The target was a heavy metal transporter from Pseudomonadota, and the chain used may be only one domain of it. Its Cys-x-x-Cys motif, near the start of the chain, is the kind of motif that typically holds the metal ion in domains of this family.

Target sequence: MYSFNVHGIGCGTCVRKITAAINNFDDEAVVEVDVAGGVVGVDSELEPREIRRVIEDAGYAVSAGAGAAQ

The binder was a nanobody of 124 residues, numbered sequentially along the chain rather than by an antibody scheme.

Starting binder sequence: DVQLVESGGGLVHPGGSLRLSCAASGRTSSILDVGWFRQAPGKDREFVAAILWNLGGRYYADSVQGRFTISRDNDKNSVYLQMNSLKPEDTAVYYCAALTRDSDGLRPSDYDYWGRGTQVTVSS

In silico complex, binder last:
Amino acid sequence: MYSFNVHGIGCGTCVRKITAAINNFDDEAVVEVDVAGGVVGVDSELEPREIRRVIEDAGYAVSAGAGAAQ
Amino acid sequence: DVQLVESGGGLVHPGGSLRLSCAASGRTSSILDVGWFRQAPGKDREFVAAILWNLGGRYYADSVQGRFTISRDNDKNSVYLQMNSLKPEDTAVYYCAALTRDSDGLRPSDYDYWGRGTQVTVSS
């Protein structure tokens, strides 16, 4: 599972948008969000840089160094 | 007209585990998220965790992240809350709730349908 520090997340609307965006490319991906901490965890066959791009394309800023394996 | 029924509450010692279940029925196709809230005596209901009904994305309050896991059976209208490493502070009535309109999902007012609640007590 890869972790991404994501700005501007804190609600189910954000989780819905991010999950849907990732599922367009991997429909078996698991997404978990710590809403207070702003951390998005993704378990997917996609590469971390692909996941980061998908999150950014959905409209959410991702901190540098995101995508570290956990 | 979504009906929600919680089960699995009980008494457990600190460090123990419980698994809560929430069975949904009625117009379940209208559900966007199912969430768990809890209310301790003298406090407001607080968000615990939620899962996107169809997409499976999950979100948690900071106080339970890493200890609690929300899940849903693929073919069932049931949602589960696995609660591990329980603390006395987790003592509360736990409510299952369904969100049927696009909203934040962190406040009780975001949820349209509620179960009756199940008591969880963490005590020596």

The site combined three kinds of surface. One helix offered G12, T13, V15, R16, T19, A20 and N23. A strand offered V30, V31, E32, V33 and D34. Loops supplied G10, C11, D27, E28, A29, V35 and A36. It was therefore a largely greasy surface with a positive charge at R16 and negative charges at D27, E28, E32 and D34. Structures and outcomes alike were computed, by a model that judged predicted interfaces, and nothing was measured. Each candidate below was built on the running best at that point.

If G56N was introduced into the starting design, the predicted verdict for binding was a large improvement. Position 56 lies in CDR2. With G56 the model had found no placement it could trust, so there were no old contacts to compare. With N56, the binder's side chain hydrogen-bonded to the backbone of the target's D27 and A29 and rested against V30, while its backbone hydrogen-bonded to N23 and paired with the backbone of V31. Glycine has no side chain to make such polar contacts, which probably accounts for part of the gain. N56 was carried forward in the new running best.

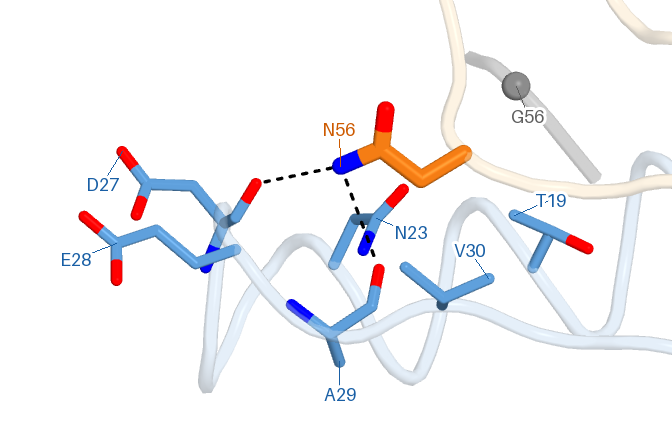
Close-up of G56N, with the old side chain in gray, the new one in orange and the target's residues T19, N23, D27, E28, A29 and V30 in blue. In every panel, a dashed line is a polar contact in that particular model; only those that persist from model to model count as bonds in the text.

Consider L106F, in CDR3, which was predicted to worsen binding. L106 had lain against the target's C11 and V35. F106 kept both neighbors and added G12, and elsewhere the binder's R58 gained a contact with V30. The contact list therefore did not explain the loss. The larger aromatic ring may simply have been too bulky for this spot. L106 was kept.

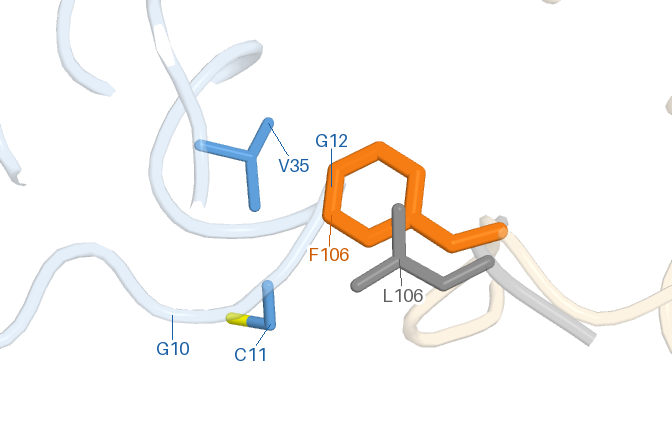
Close-up of L106F, with the target's G10, C11, G12 and V35 drawn.

The L52D swap, in CDR2, was predicted to compromise affinity for the target severely. L52 had nestled against V15, R16 and T19 on the target's helix, whereas D52 only grazed the same three residues. A short, charged side chain was probably a poor replacement for leucine's greasy surface, even with the positive R16 nearby. The running best stayed as it was.

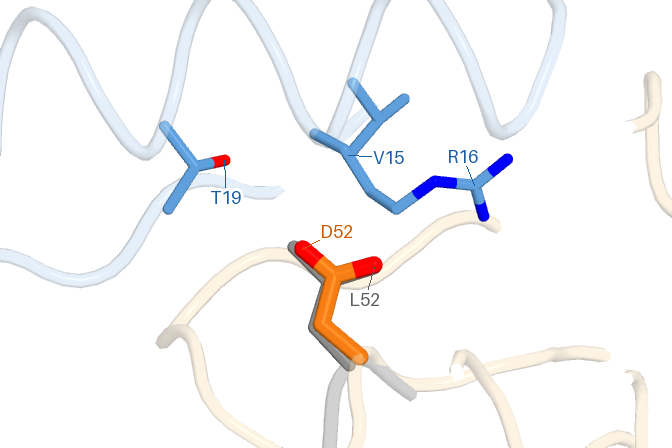
Close-up of L52D, with the target's V15, R16 and T19 drawn.

The modeled complex suggested that Y59F, D102S and D104G together, versus the running best, loosened binding to the target by a large margin. In CDR2, F59 kept Y59's contacts with G12, V15 and V35 but lost the one with V33. In CDR3, D102 had hydrogen-bonded to T13 and formed a salt bridge with R16, while S102 did little more than brush T13. D104 had touched C11 and paired with the backbone of G12; G104 gave up both and hydrogen-bonded to T13 through its backbone instead. Nearby, L52 lost V15, and S103 lost its backbone hydrogen bonds to T13 and R16. Losing the negative charge opposite R16 was a plausible contributor, but the three swaps could not be separated. None was kept.

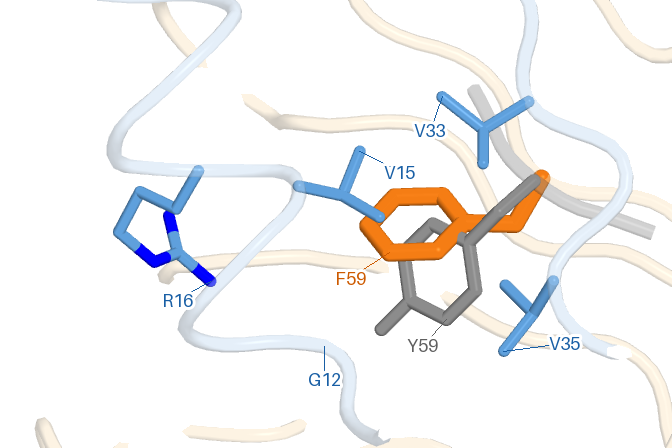
Close-up of Y59F, with the target's G12, V15, R16, V33 and V35 drawn.

According to the structural model, G57T, in CDR2, decreased predicted binding to the target strongly. G57 had made only slight contact with the target's T19 and V31, so there was little to lose directly. With T57, however, the model no longer settled on a reliable placement. The likeliest reading was one of size, with little room for a side chain where glycine had none. G57 was retained.

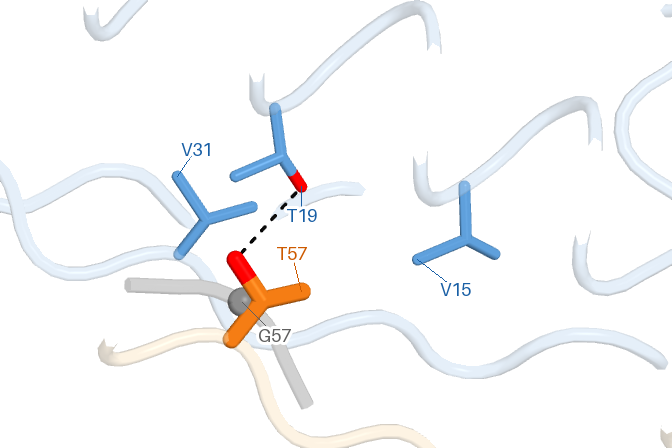
Close-up of G57T, with the target's V15, T19 and V31 drawn.

If L106W was introduced, the predicted verdict for binding was a large impairment. L106 had covered C11 and V35. W106 held on to V35 but exchanged C11 for G10, and L52 lost its contact with V15. As with F106, excess bulk was a reasonable suspicion, since tryptophan is far larger than leucine. The running best kept L106.

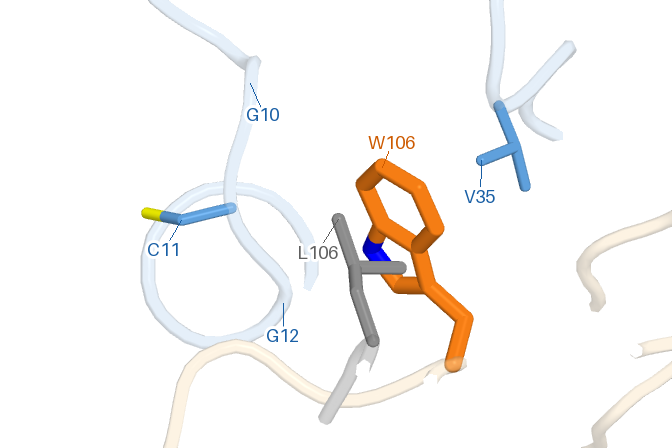
Close-up of L106W, with the target's G10, C11, G12 and V35 drawn.

Consider the combination of L55W, R58Y and Y59F, all in CDR2, which was predicted to worsen binding greatly. W55 reached T19 and N23 as well as A20, the only neighbor of L55. Y58 kept R58's backbone pairing with V31 and V33 and its contact with E32, and added V30. F59 kept all four of Y59's neighbors: G12, V15, V33 and V35. Elsewhere D33 gained R16, while Y60 gained E32 but lost its backbone pairing with V33. So large a drop was not explained by contacts that were mostly kept or extended. Removing arginine's positive charge beside E32 may have mattered, but no single swap could be blamed. All three were dropped.

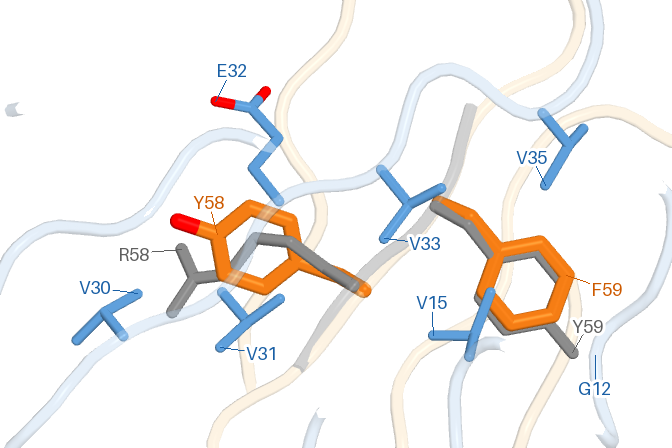
Close-up of R58Y and Y59F, with the target's G12, V15, V30, V31, E32, V33 and V35 drawn.

The N56R swap was predicted to spare affinity for the target, ranking about level with the running best. Both residues hydrogen-bonded to N23 through their backbone, paired with the backbone of V31 and touched V30. The difference lay in the side chains: N56 hydrogen-bonded to the backbone of D27 and A29, whereas R56 did so to the backbone of E28 and also rested against E28 and A29. The polar contacts lost and gained seemed roughly to offset each other. With no predicted advantage, R56 was not adopted, and N56 remained.

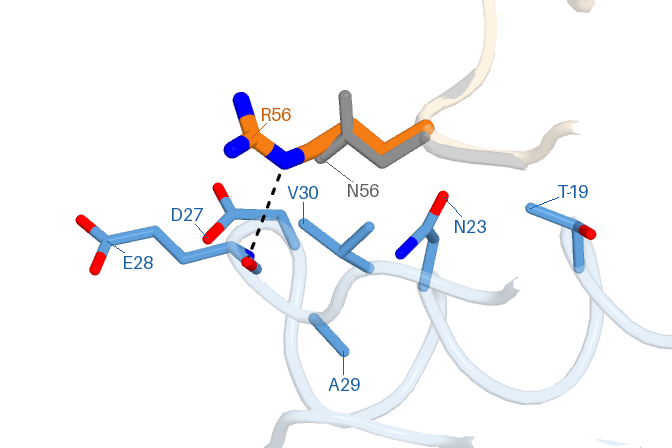
Close-up of N56R, with the target's T19, N23, D27, E28, A29 and V30 drawn.

The modeled complex suggested that G57L, versus the running best, loosened binding to the target by a large margin. G57 had offered only faint contact with T19 and V31, and the model could not place L57 with any confidence. Leucine is greasy where threonine is partly polar, yet both failed in the prediction, which again pointed to size rather than polarity. G57 was retained.

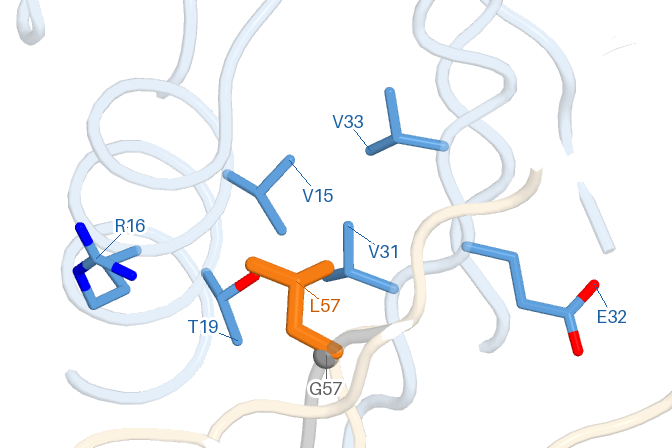
Close-up of G57L, the variant laid onto the earlier design's pose, with the target's V15, R16, T19, V31, E32 and V33 drawn.

According to the structural model, R58Q, Y59A and L106I together decreased predicted binding to the target strongly. Q58 kept the backbone pairing with V31 and V33 and the contact with E32, and gained a hydrogen bond to E32. A59 merely skimmed V15, V33 and V35, where Y59 had covered those residues and G12. I106 kept V35 but lost C11, and D102 lost its hydrogen bond to T13. The small alanine probably left much of the greasy surface uncovered, though the other swaps may have contributed. The running best was unchanged.

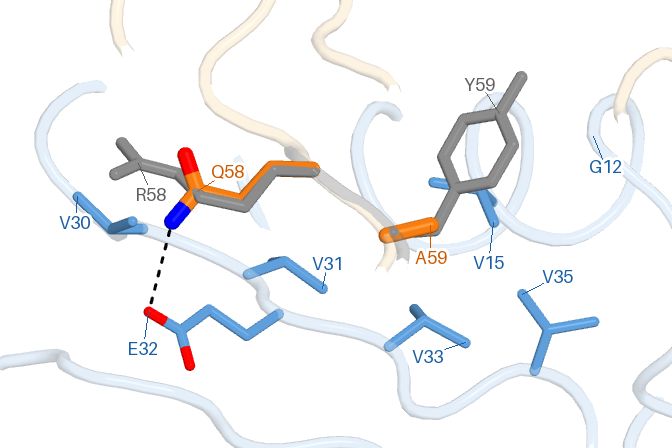
Close-up of R58Q and Y59A, with the target's G12, V15, V30, V31, E32, V33 and V35 drawn.

If R58W, Y59Q and D102Q were introduced together, the predicted verdict for binding was a large impairment. The model gave no dependable placement for any of the three new residues. The old ones had been well engaged: R58 with V31, V33 and E32, Y59 with G12, V15, V33 and V35, and D102 with T13 and R16. The combination removed a positive charge near E32 and a negative one opposite R16, which was a likely part of the problem. The shares of the three swaps remained unknown, and none was kept.

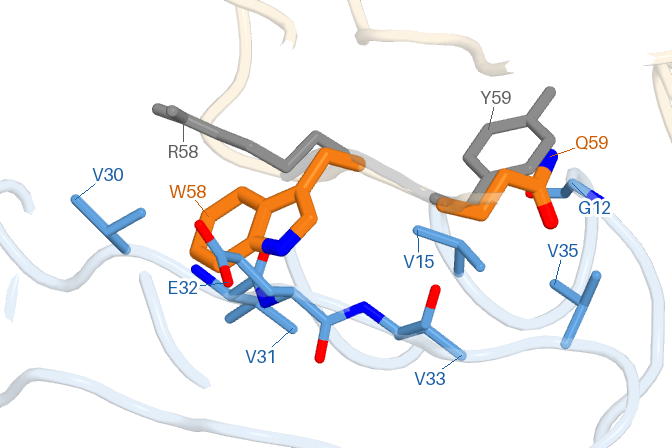
Close-up of R58W and Y59Q, the variant laid onto the earlier design's pose, with the target's G12, V15, V30, V31, E32, V33 and V35 drawn.

Consider L52R, which was predicted to worsen binding greatly. L52 had sat against V15, R16 and T19, and the model found no convincing position for R52. Arginine would have brought a positive charge towards the target's own R16, where like charges repel, and it lacked leucine's wholly greasy character. L52 stayed in the running best.

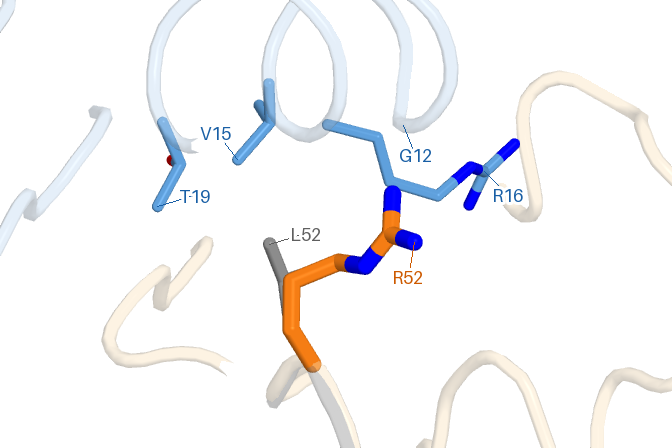
Close-up of L52R, the variant laid onto the earlier design's pose, with the target's G12, V15, R16 and T19 drawn.

The Y59W swap was predicted to compromise affinity for the target. W59 touched the same four residues as Y59, namely G12, V15, V33 and V35, so the contacts did not account for the decline. Tryptophan is aromatic too, but larger, and its extra size may have been hard to accommodate. Y59 was kept.

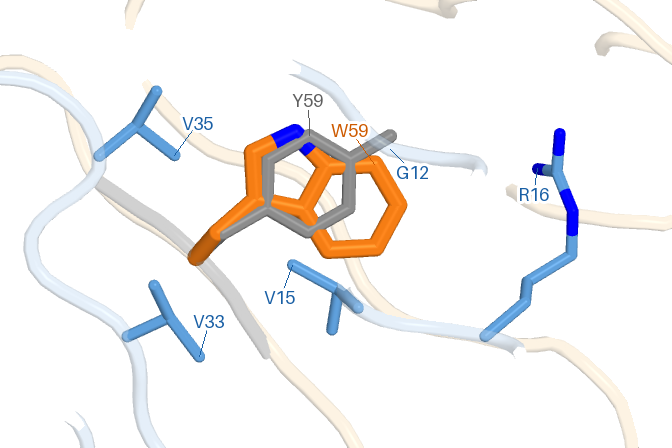
Close-up of Y59W, with the target's G12, V15, R16, V33 and V35 drawn.

The modeled complex suggested that L52I, G57N and L106Y together, versus the running best, loosened binding to the target by a large margin. None of the three new residues had a position the model could stand behind. What had been in place was L52 against V15, R16 and T19, G57 lightly touching T19 and V31, and L106 against C11 and V35. Added bulk at positions 57 and 106 may have contributed, but the candidate could not show which swap did the damage. All three were rejected.

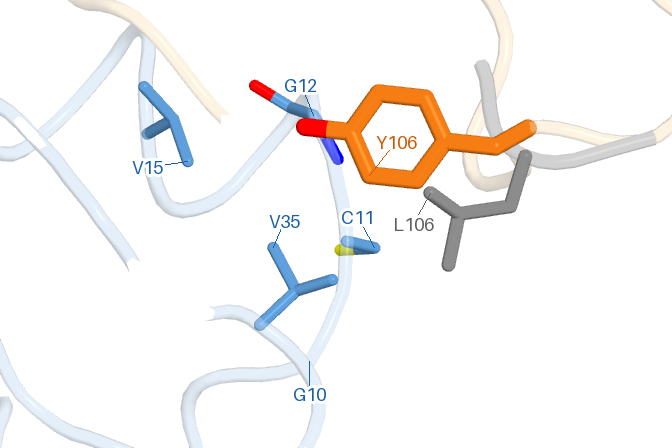
Close-up of L106Y, the variant laid onto the earlier design's pose, with the target's G10, C11, G12, V15 and V35 drawn.

According to the structural model, L52P decreased predicted binding to the target. P52 kept only R16 of L52's three neighbors, losing V15 and T19. Other binder residues shifted in partial compensation: D33 gained R16, and L55 gained R16 and T19, although Y59 lost V33. Proline is nonpolar but smaller than leucine, so it probably covered less of the helix. L52 was retained.

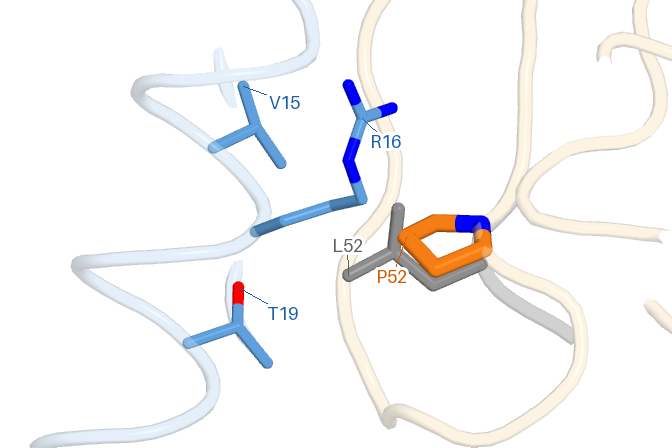
Close-up of L52P, with the target's V15, R16 and T19 drawn.

If G57H was introduced, the predicted verdict for binding was a large impairment. Once more, the slight touch of G57 on T19 and V31 gave way to a residue the model could not place reliably. Histidine, threonine and leucine differ in chemistry but are all bigger than glycine, which strengthened the inference that space was limiting here. G57 remained.

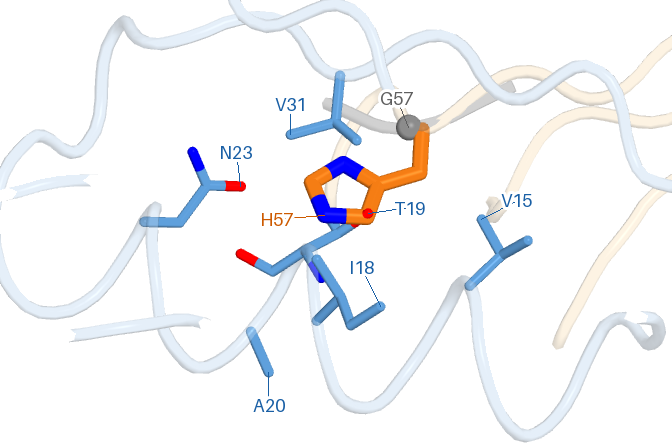
Close-up of G57H, the variant laid onto the earlier design's pose, with the target's V15, I18, T19, A20, N23 and V31 drawn.

Consider S103Q, D104E and Y111W, all in CDR3, which together were predicted to improve binding. Q103 kept the backbone hydrogen bonds of S103 to T13 and R16. E104 kept D104's contact with C11 and its backbone pairing with G12, along with the negative charge. Position 111 had no steady contact with the target before or after. The one listed gain was D33 of the binder resting against R16. The contacts thus explained little of the improvement, and its source among the three swaps stayed open. All three were carried forward with N56 in the new running best.

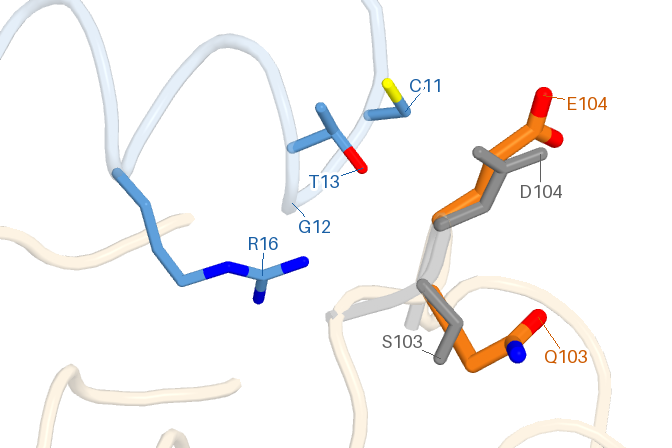
Close-up of S103Q and D104E, with the target's C11, G12, T13 and R16 drawn.

The combined N56K, Q103Y and E104T swap was predicted to compromise affinity for the target severely. K56 kept the backbone hydrogen bonds with N23 and V31 and the contact with V30, and it gained a salt bridge with E28, but it lost the side-chain hydrogen bonds to the backbone of D27 and A29. Y103 and T104 preserved the listed contacts of Q103 and E104, while L106 lost V35. These changes looked modest beside the size of the drop. The lost polar contacts at position 56 may have contributed, but the swaps were not tested apart. The running best stood.

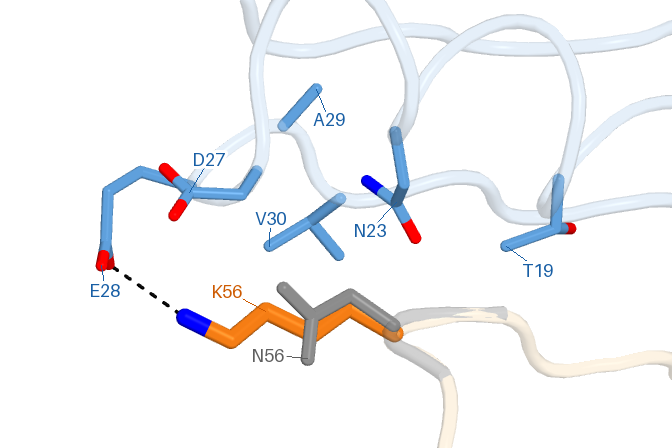
Close-up of N56K, with the target's T19, N23, D27, E28, A29 and V30 drawn.

The overall best was therefore the candidate carrying G56N, S103Q, D104E and Y111W, which was predicted to bind far better than the starting design. Its modeled interface was held with moderate confidence.

Final binder sequence: DVQLVESGGGLVHPGGSLRLSCAASGRTSSILDVGWFRQAPGKDREFVAAILWNLNGRYYADSVQGRFTISRDNDKNSVYLQMNSLKPEDTAVYYCAALTRDQEGLRPSDWDYWGRGTQVTVSS

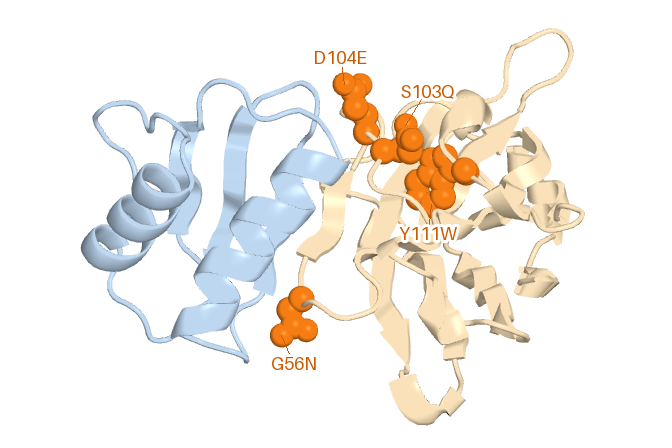
The whole final complex, with the target in pale blue, the binder in pale orange and the side chains that differ from the start shown as orange spheres.

Taken together, the predictions favored a binder that matched each part of this site with a different kind of side chain. Against the helix, they favored leucine at position 52, resting on V15, R16 and T19; aspartate, arginine and proline each did worse there alone. Against the greasy patch of G12, V15, V33 and V35, they favored tyrosine at 59. Tryptophan alone was worse, while phenylalanine, alanine and glutamine appeared only in losing combinations. Near C11 and V35, they favored leucine at 106 over the bulkier phenylalanine and tryptophan.

Position 56 called for a side chain able to hydrogen-bond to the target's backbone around D27 to A29. Asparagine and arginine were predicted to serve about equally, so a positive charge brought no evident benefit. Position 57 was best left as glycine, since threonine, leucine and histidine each brought a large predicted loss.

Charge matching was a sensible but less certain lesson. In the final model, D33 and D102 formed salt bridges with R16, and R58 formed one with E32. Every candidate that changed R58 or D102 fared much worse, but always alongside other swaps, and D33 was never varied. At 103 and 104, glutamine and glutamate came with a gain as part of a trio, without proof of which swap mattered. D62 lay close to the target's D34, a like-charge pairing that was never tested and might merit attention. On these predictions, the things to avoid were bulk at 57 and 106, charge at 52, and the loss of side-chain hydrogen bonding at 56.